The target is the transcriptional regulatory protein RprY from Bacteroidota.

Target sequence: MKSLSKLSPKENELLRLLALHENDLMPRDLALNKIWKDDNYFTSRSMDVYIAKLRKYLKDDERVEIVNIHGEGFRLITNREDEYI

Starting minibinder: DEEEDLEEELEEIINEVLEKAEEYGKIPLSKKVIRQAEEAFDLMIEALEEDGNEDLLKKLKKAHKKFEEAVAKQ

Predicted complex (target, then binder):
Amino acid sequence: MKSLSKLSPKENELLRLLALHENDLMPRDLALNKIWKDDNYFTSRSMDVYIAKLRKYLKDDERVEIVNIHGEGFRLITNREDEYI
Amino acid sequence: DEEEDLEEELEEIINEVLEKAEEYGKIPLSKKVIRQAEEAFDLMIEALEEDGNEDLLKKLKKAHKKFEEAVAKQ
């Protein structure tokens, strides 16, 4: 019932980019330049808010987690080989 | 308890903005960057309205106004 179909365009783009880097680093500058087309203080703050929102949406699924790699970016950790997909 | 992680994370983001937003309004910013700043403020305001943190929302709106005033002086 609660579903990822409610994601805004930016939330969806960000989640997709995280998934493309599944279990690896998604660098901050890569994501900002790809999705926001600019890497500055404000686009960085926007991304941080979107990451927080995605964490809330994914909170009930223990098989996935978005972790912050301090100063470098984010990583979507999944346990896909067992049951995720 | 687990729901509170989002609120804490949001507060950290916004408290940093409260400290720095006016300063960033005093440096030369392109129109594109100013637009991106407005988008960031709108996003943060919307998020706080959904979470019901009225005290932080008031502070954020004040910081937003100070940012806009600093930009206008350029």

All structures and binding effects here come from computation, not from measurement.

What happens with Asn53Tyr, at a binder loop position that has no steady contact with the target?

Result: Predicted affinity falls. The tyrosine only grazes target Lys56, while binder Lys32, Val33 and Gln36 lose some packing. Those losses may outweigh the contacts gained elsewhere.

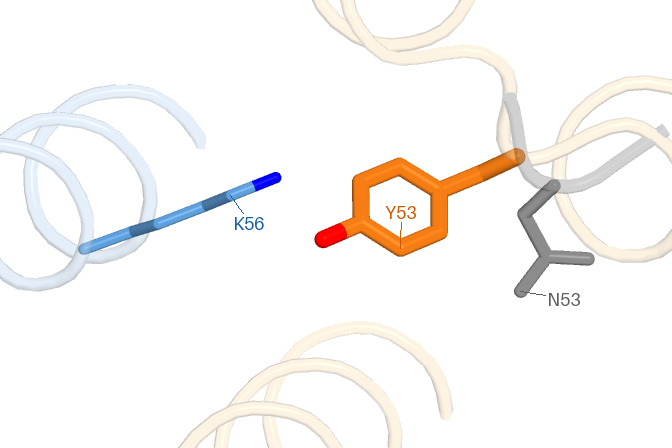
Asn53Tyr near target Lys56, with the old side chain in gray, the new one in orange and the target in blue. In every panel, a dashed line is a polar contact in that particular model; the discussion ignores those that don't recur across predictions.

Does Asp1Asn matter, given that the binder's first residue makes no lasting target contact?

Result: Predicted affinity is about the same. Asparagine also stays free of the target, which probably explains why the charge matters little.

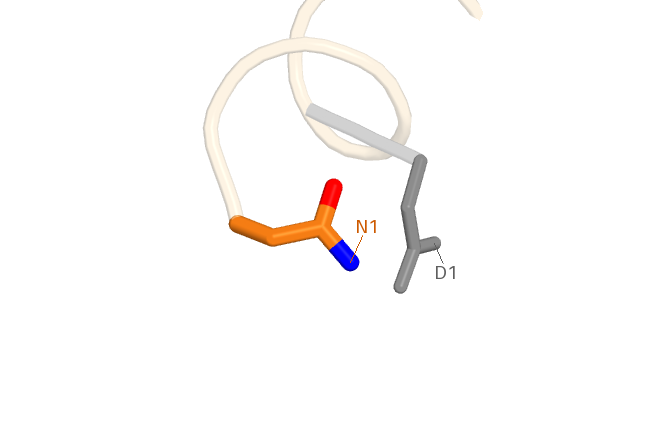
Asp1Asn, with no target residue close enough to draw.

Binder Lys32, on helix 2, rests against target Asp38 and forms a salt bridge with it. What does Lys32Asn do?

Result: The variant scores about level with the current lead and is not kept. Asparagine hydrogen-bonds to the same aspartate, perhaps making up for the salt bridge.

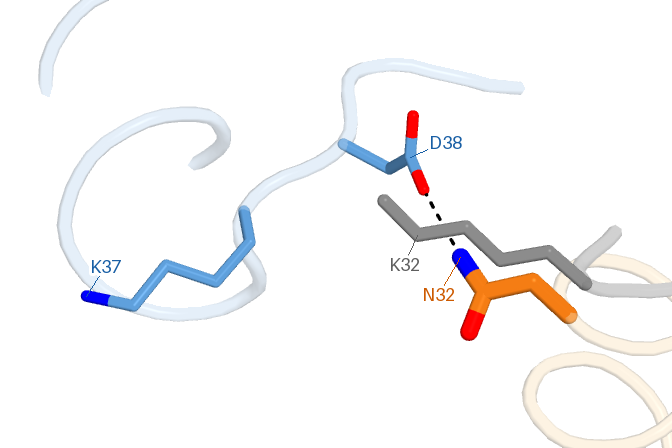
Lys32Asn beside target Lys37 and Asp38.

How do Ile13Asp, Tyr24Lys and Ala37Val fare together? The isoleucine touches target Asp48 and Val49, the tyrosine target Tyr41 and Phe42, and the alanine that same Phe42.

Result: Predicted affinity falls sharply, and no reliable bound structure emerges. Putting charges against largely nonpolar surfaces may contribute, but the edits cannot be judged separately.

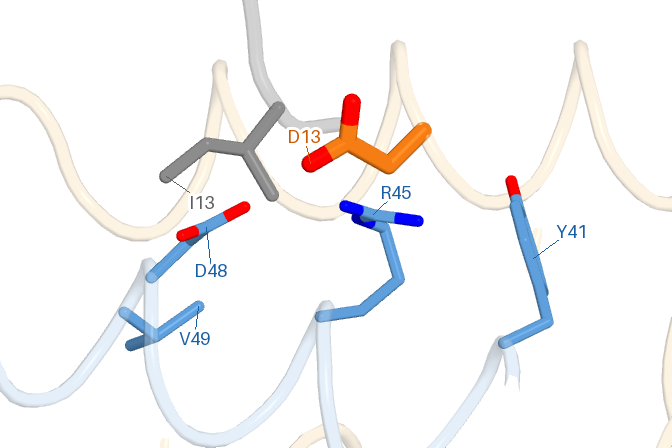
Ile13Asp, overlaid on the earlier pose, among target Tyr41, Arg45, Asp48 and Val49.

Binder Ala40, on helix 2, also meets target Phe42. What comes of enlarging it with Ala40Val?

Result: The variant is predicted to bind more weakly. Valine reaches target Phe42, Arg45 and Ser46, but binder Phe67 loses touch with Phe42. The added bulk may disturb the fit around that ring.

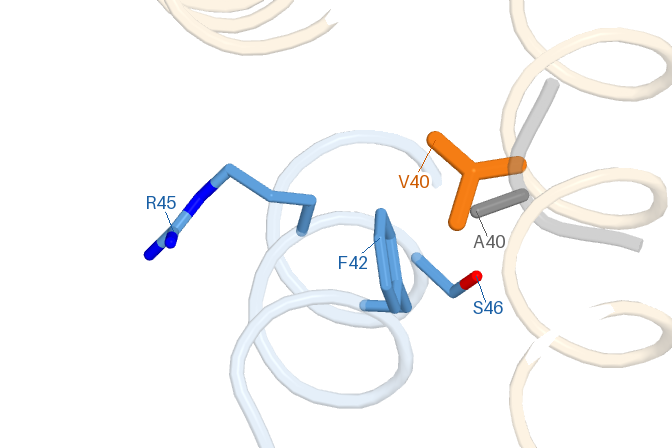
Ala40Val with target Phe42, Arg45 and Ser46.

On binder helix 1, Lys20 lies against target Tyr41. How does Lys20Leu compare?

Result: This edit is expected to reduce affinity greatly. Leucine finds no steady contact, and binder Leu6, Leu10 and Ile13 each lose some packing. Lysine's long, flexible chain may reach the ring where a shorter, branched one cannot.

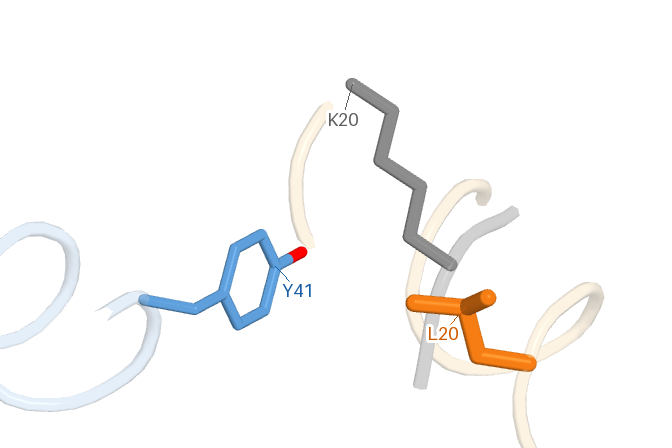
Lys20Leu and target Tyr41.

What about Leu29Ile, in a binder loop that just brushes target Phe42?

Result: It scores below the current lead. Isoleucine has no stable target contact, though so small a change hardly explains the drop.

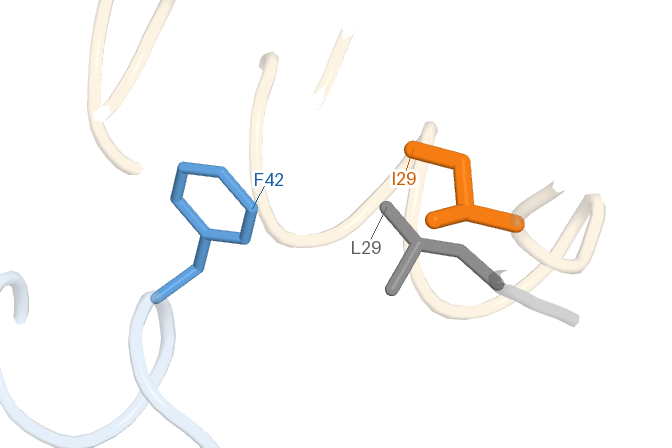
Leu29Ile and target Phe42.

What if Ile13Val, Val17Asp and Ala37Gln are combined? Binder Ile13 contacts target Asp48 and Val49, while binder Val17 and Ala37 meet target Arg45 and Phe42, respectively.

Result: The variant is predicted to bind far more weakly and cannot be placed with confidence. Aspartate could in principle pair with the arginine, but lost nonpolar packing or crowding by glutamine may dominate.

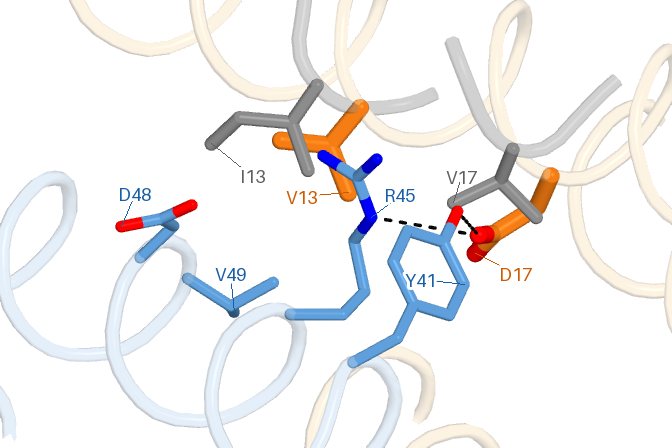
Ile13Val and Val17Asp with target Tyr41, Arg45, Asp48 and Val49.

How does the binder respond to Glu9Tyr, Lys20Phe and Gln36Leu? The glutamate touches target Ala52 and pairs with Arg55, and the lysine lies on target Tyr41. The glutamine contacts target Asp38 and Thr43 and hydrogen-bonds to Asn40.

Result: Predicted affinity drops steeply, with no dependable pose to inspect. Giving up a salt bridge and a hydrogen bond at once is a plausible cause.

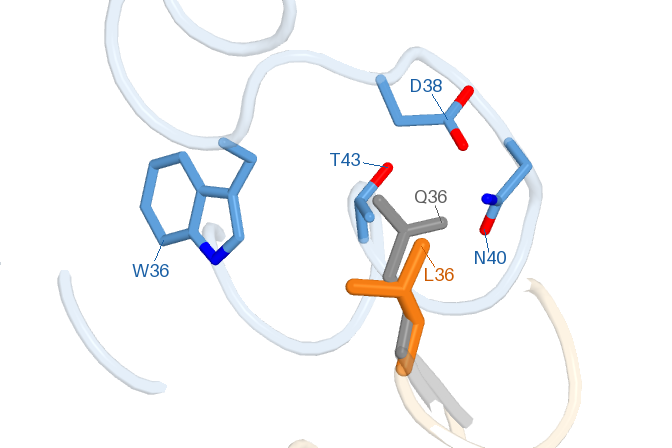
Gln36Leu among target Trp36, Asp38, Asn40 and Thr43.

What follows from Tyr24Phe, Ala37Leu and Glu50Tyr? The original tyrosine meets target Tyr41 and Phe42, the alanine shares Phe42, and the glutamate skims target Lys53.

Result: The variant scores far below the current lead, and its placement is uncertain. Leucine may be too large for binder position 37, although it is not tested alone.

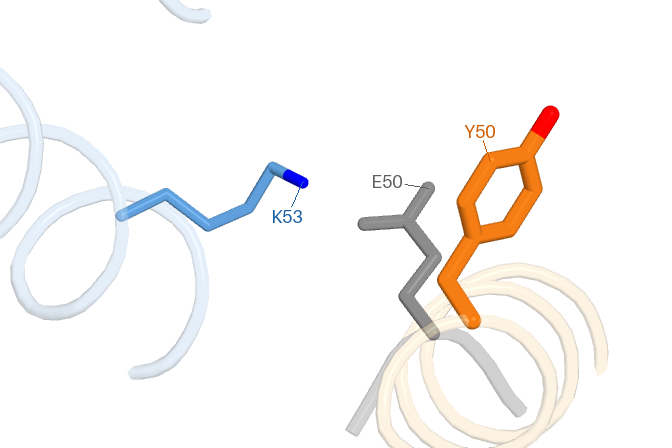
Glu50Tyr, overlaid on the earlier pose, near target Lys53.

Where do Glu2Met, Tyr24Val and Leu43Asn take the design? The glutamate contacts target Lys59, partly through a backbone hydrogen bond. The tyrosine covers target Tyr41 and Phe42, and the leucine target Ser46, Val49 and Tyr50.

Result: Predicted affinity falls a long way. Methionine scarcely reaches target Lys59, and valine keeps only Phe42. Asparagine hydrogen-bonds to target Trp36 and Tyr50 but leaves Ser46 and Val49. The new polar contacts apparently cannot replace the lost packing.

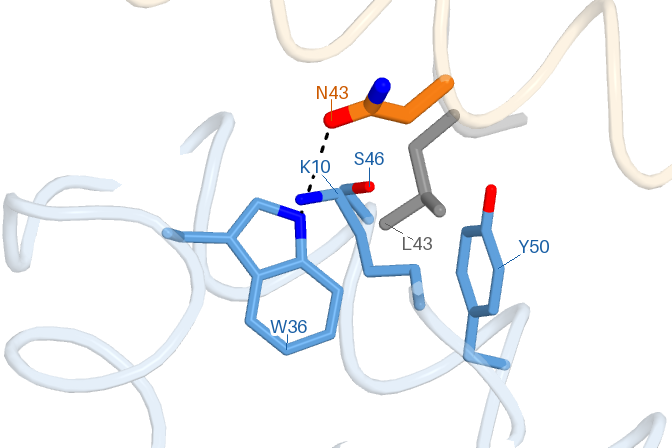
Leu43Asn with target Lys10, Trp36, Ser46 and Tyr50.

Binder Leu6, early in helix 1, sits against target Ala52 and Lys56. What does moving its branch point with Leu6Ile do?

Result: Predicted affinity rises, and this variant replaces the starting design as the current lead. Isoleucine keeps both contacts and adds target Arg55, while binder Glu3 and Leu43 pick up target Lys59 and Lys53, respectively. Its shape probably fits this stretch of target helix better.

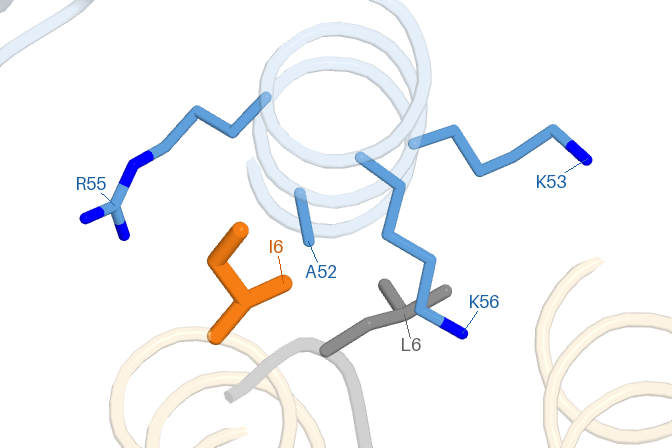
Leu6Ile with target Ala52, Lys53, Arg55 and Lys56.

What is the effect of adding Glu9Gln, Ala37Ser and Glu50Phe? In the current lead, the glutamates form salt bridges with target Arg55 and Lys53, respectively, and the alanine touches target Phe42.

Result: The combination is expected to reduce affinity. Glutamine hydrogen-bonds to target Arg55, serine to target Asn40, and phenylalanine leans on target Lys53. The binder shifts and loses some contact with target Val49 and Tyr41, which may add to the cost of removing the salt bridges.

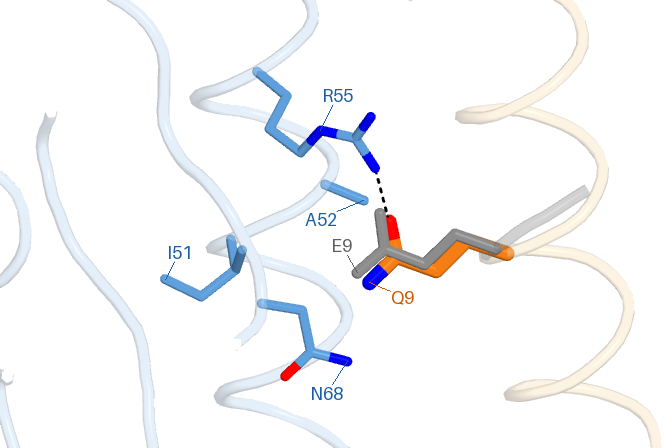
Glu9Gln near target Ile51, Ala52, Arg55 and Asn68.

How do the hydrophobic swaps Leu10Phe, Ile13Leu and Phe67Trp play out? The old leucine touches target Val49, the isoleucine target Asp48 and Val49, and the phenylalanine, from helix 3, target Phe42.

Result: Much weaker binding is predicted. Both new aromatics retain their partners, but binder Leu13 meets target Arg45 instead, and binder Ile6 loses target Arg55. The larger rings may alter how the helices sit.

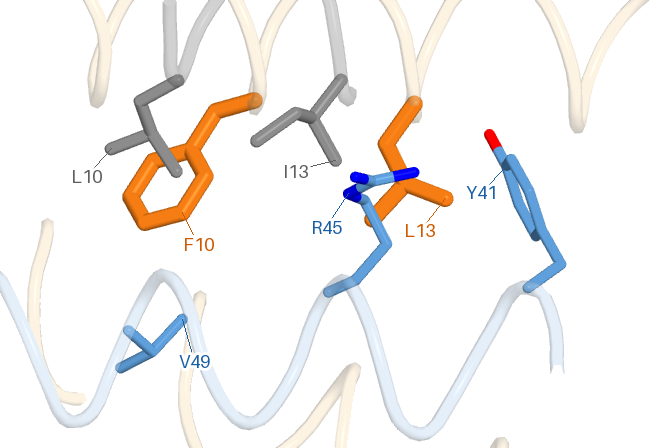
Ile13Leu and Leu10Phe with target Tyr41, Arg45 and Val49.

What does Ala37Val do by itself, where the binder's alanine meets target Phe42?

Result: Predicted affinity falls. Valine still touches the ring, but the pose moves, separating binder Ile13 from target Val49 and binder Tyr24 from target Tyr41. There seems to be little room beyond a methyl group here.

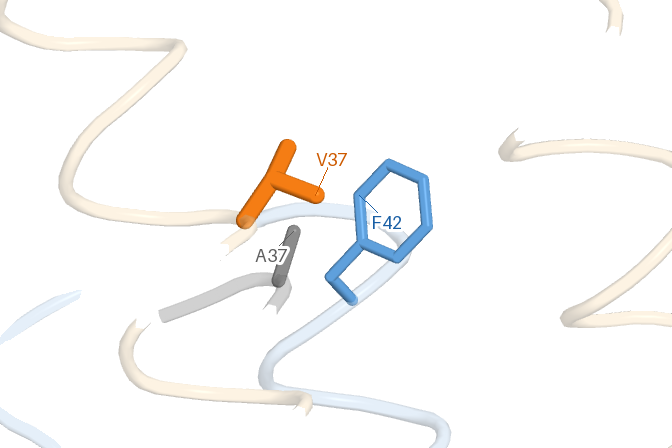
Ala37Val beside target Phe42.

And Asp1Asn, Ile13Lys and Tyr24Leu together? The aspartate has no steady partner, the isoleucine contacts target Asp48 and Val49, and the tyrosine target Tyr41 and Phe42.

Result: The variant is predicted to bind more tightly and becomes the current lead. Asparagine stays free, leucine holds both target rings, and lysine lies along target Arg45 despite their like charges. Binder Leu10, Val17 and Ala40 gain target Asp48, Tyr41 and Phe42, respectively. That repacking may explain the gain, but no single edit can take the credit.

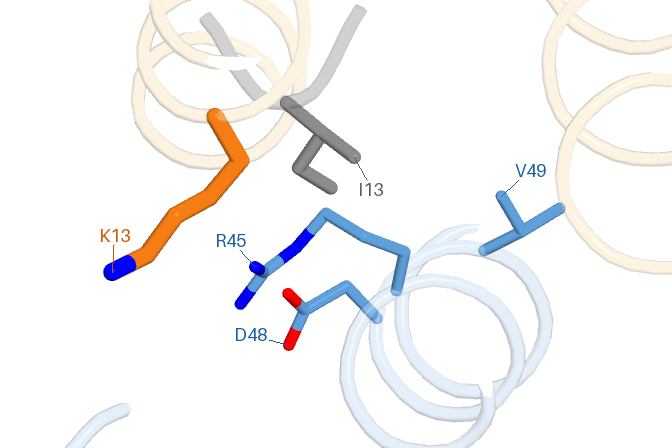
Ile13Lys with target Arg45, Asp48 and Val49.

What changes with Leu29Met, Gln36Trp and Ala40Met? The leucine grazes target Phe42 and the alanine rests on it, while the glutamine hydrogen-bonds to target Asp38 and Asn40 and touches Thr43.

Result: This variant scores below the current lead. Both methionines contact target Phe42, and the new tryptophan reaches the target's own Trp36. However, the bond to target Asn40 disappears and binder Lys20 leaves target Tyr41, possibly outweighing the extra packing.

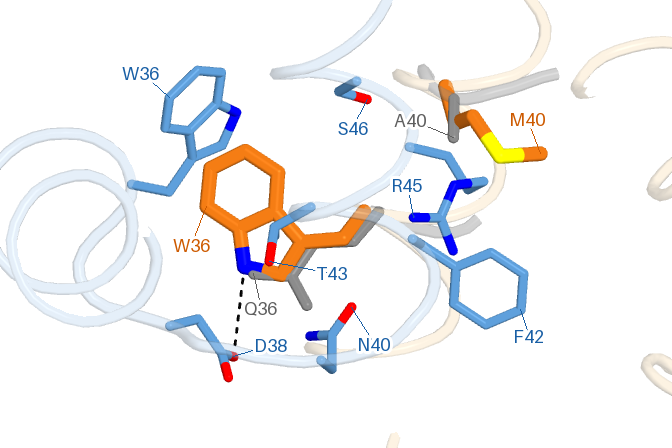
Gln36Trp and Ala40Met with target Trp36, Asp38, Asn40, Phe42 and Arg45 among the residues drawn.

Binder Leu24 now spans target Tyr41 and Phe42. How does Leu24Ser fare?

Result: Predicted affinity falls sharply. Serine holds neither ring, and binder Leu10 loses target Asp48 and Val49. A small polar side chain is probably unable to cover this aromatic patch.

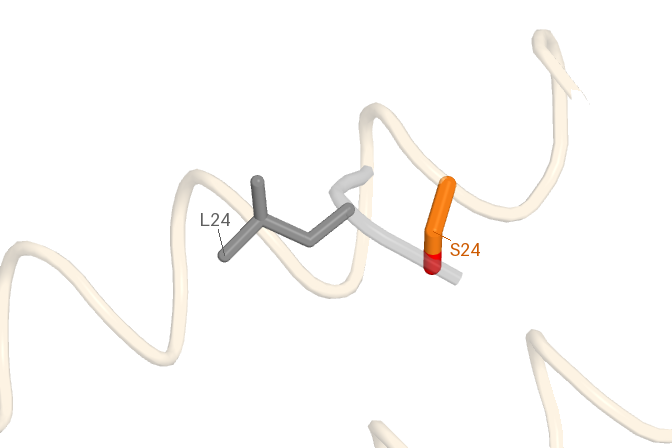
Leu24Ser, with no target residue near enough to show.

The best design overall carries Asp1Asn, Leu6Ile, Ile13Lys and Tyr24Leu. Its interface is modelled with confidence, and it is predicted to bind more tightly than the start.

Final sequence: NEEEDIEEELEEKINEVLEKAEELGKIPLSKKVIRQAEEAFDLMIEALEEDGNEDLLKKLKKAHKKFEEAVAKQ

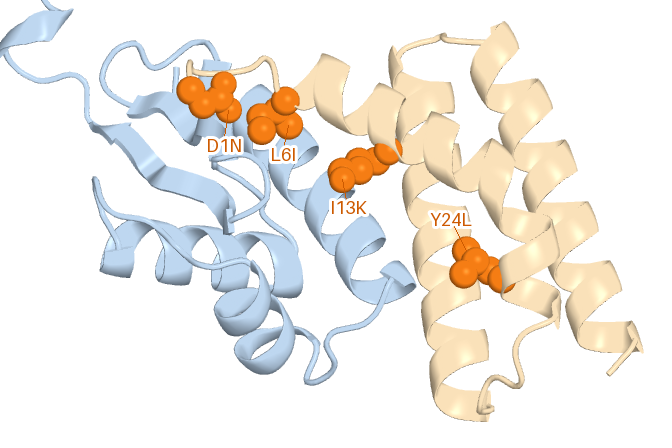
The final complex, with the target pale blue, the binder pale orange and the edited side chains as orange spheres.

Against RprY, the predictions favor a close nonpolar fit around target Tyr41 and Phe42. Binder Val17, Lys20 and Leu24 meet the tyrosine, while binder Leu24, Val33, Ala37, Ala40 and Phe67 surround the phenylalanine. Position 24 appears to need a sizeable side chain such as leucine or tyrosine, position 20 the reach of lysine, and positions 37 and 40 the small size of alanine.

Further along the target helix, the predictions favor aliphatic packing: binder Ile6 on target Ala52 and Arg55, and binder Leu10 and Leu43 around target Val49. Binder Lys13 is accommodated beside target Arg45, at least with its accompanying edits. Polar contacts complete the interface, with binder Gln36 bonding to target Asp38 and Asn40, binder Glu9 to target Asn68, and binder Glu50 and Asp51 pairing with target Lys56. Either lysine or asparagine at binder position 32 can serve target Asp38.

The clearest edits to avoid are those expected to reduce affinity on their own: serine at binder position 24, leucine at 20, valine at 37 or 40, isoleucine at 29 and tyrosine at 53. Overall, the predictions favor preserving the fit around the target's aromatic pair over adding bulk for more contacts.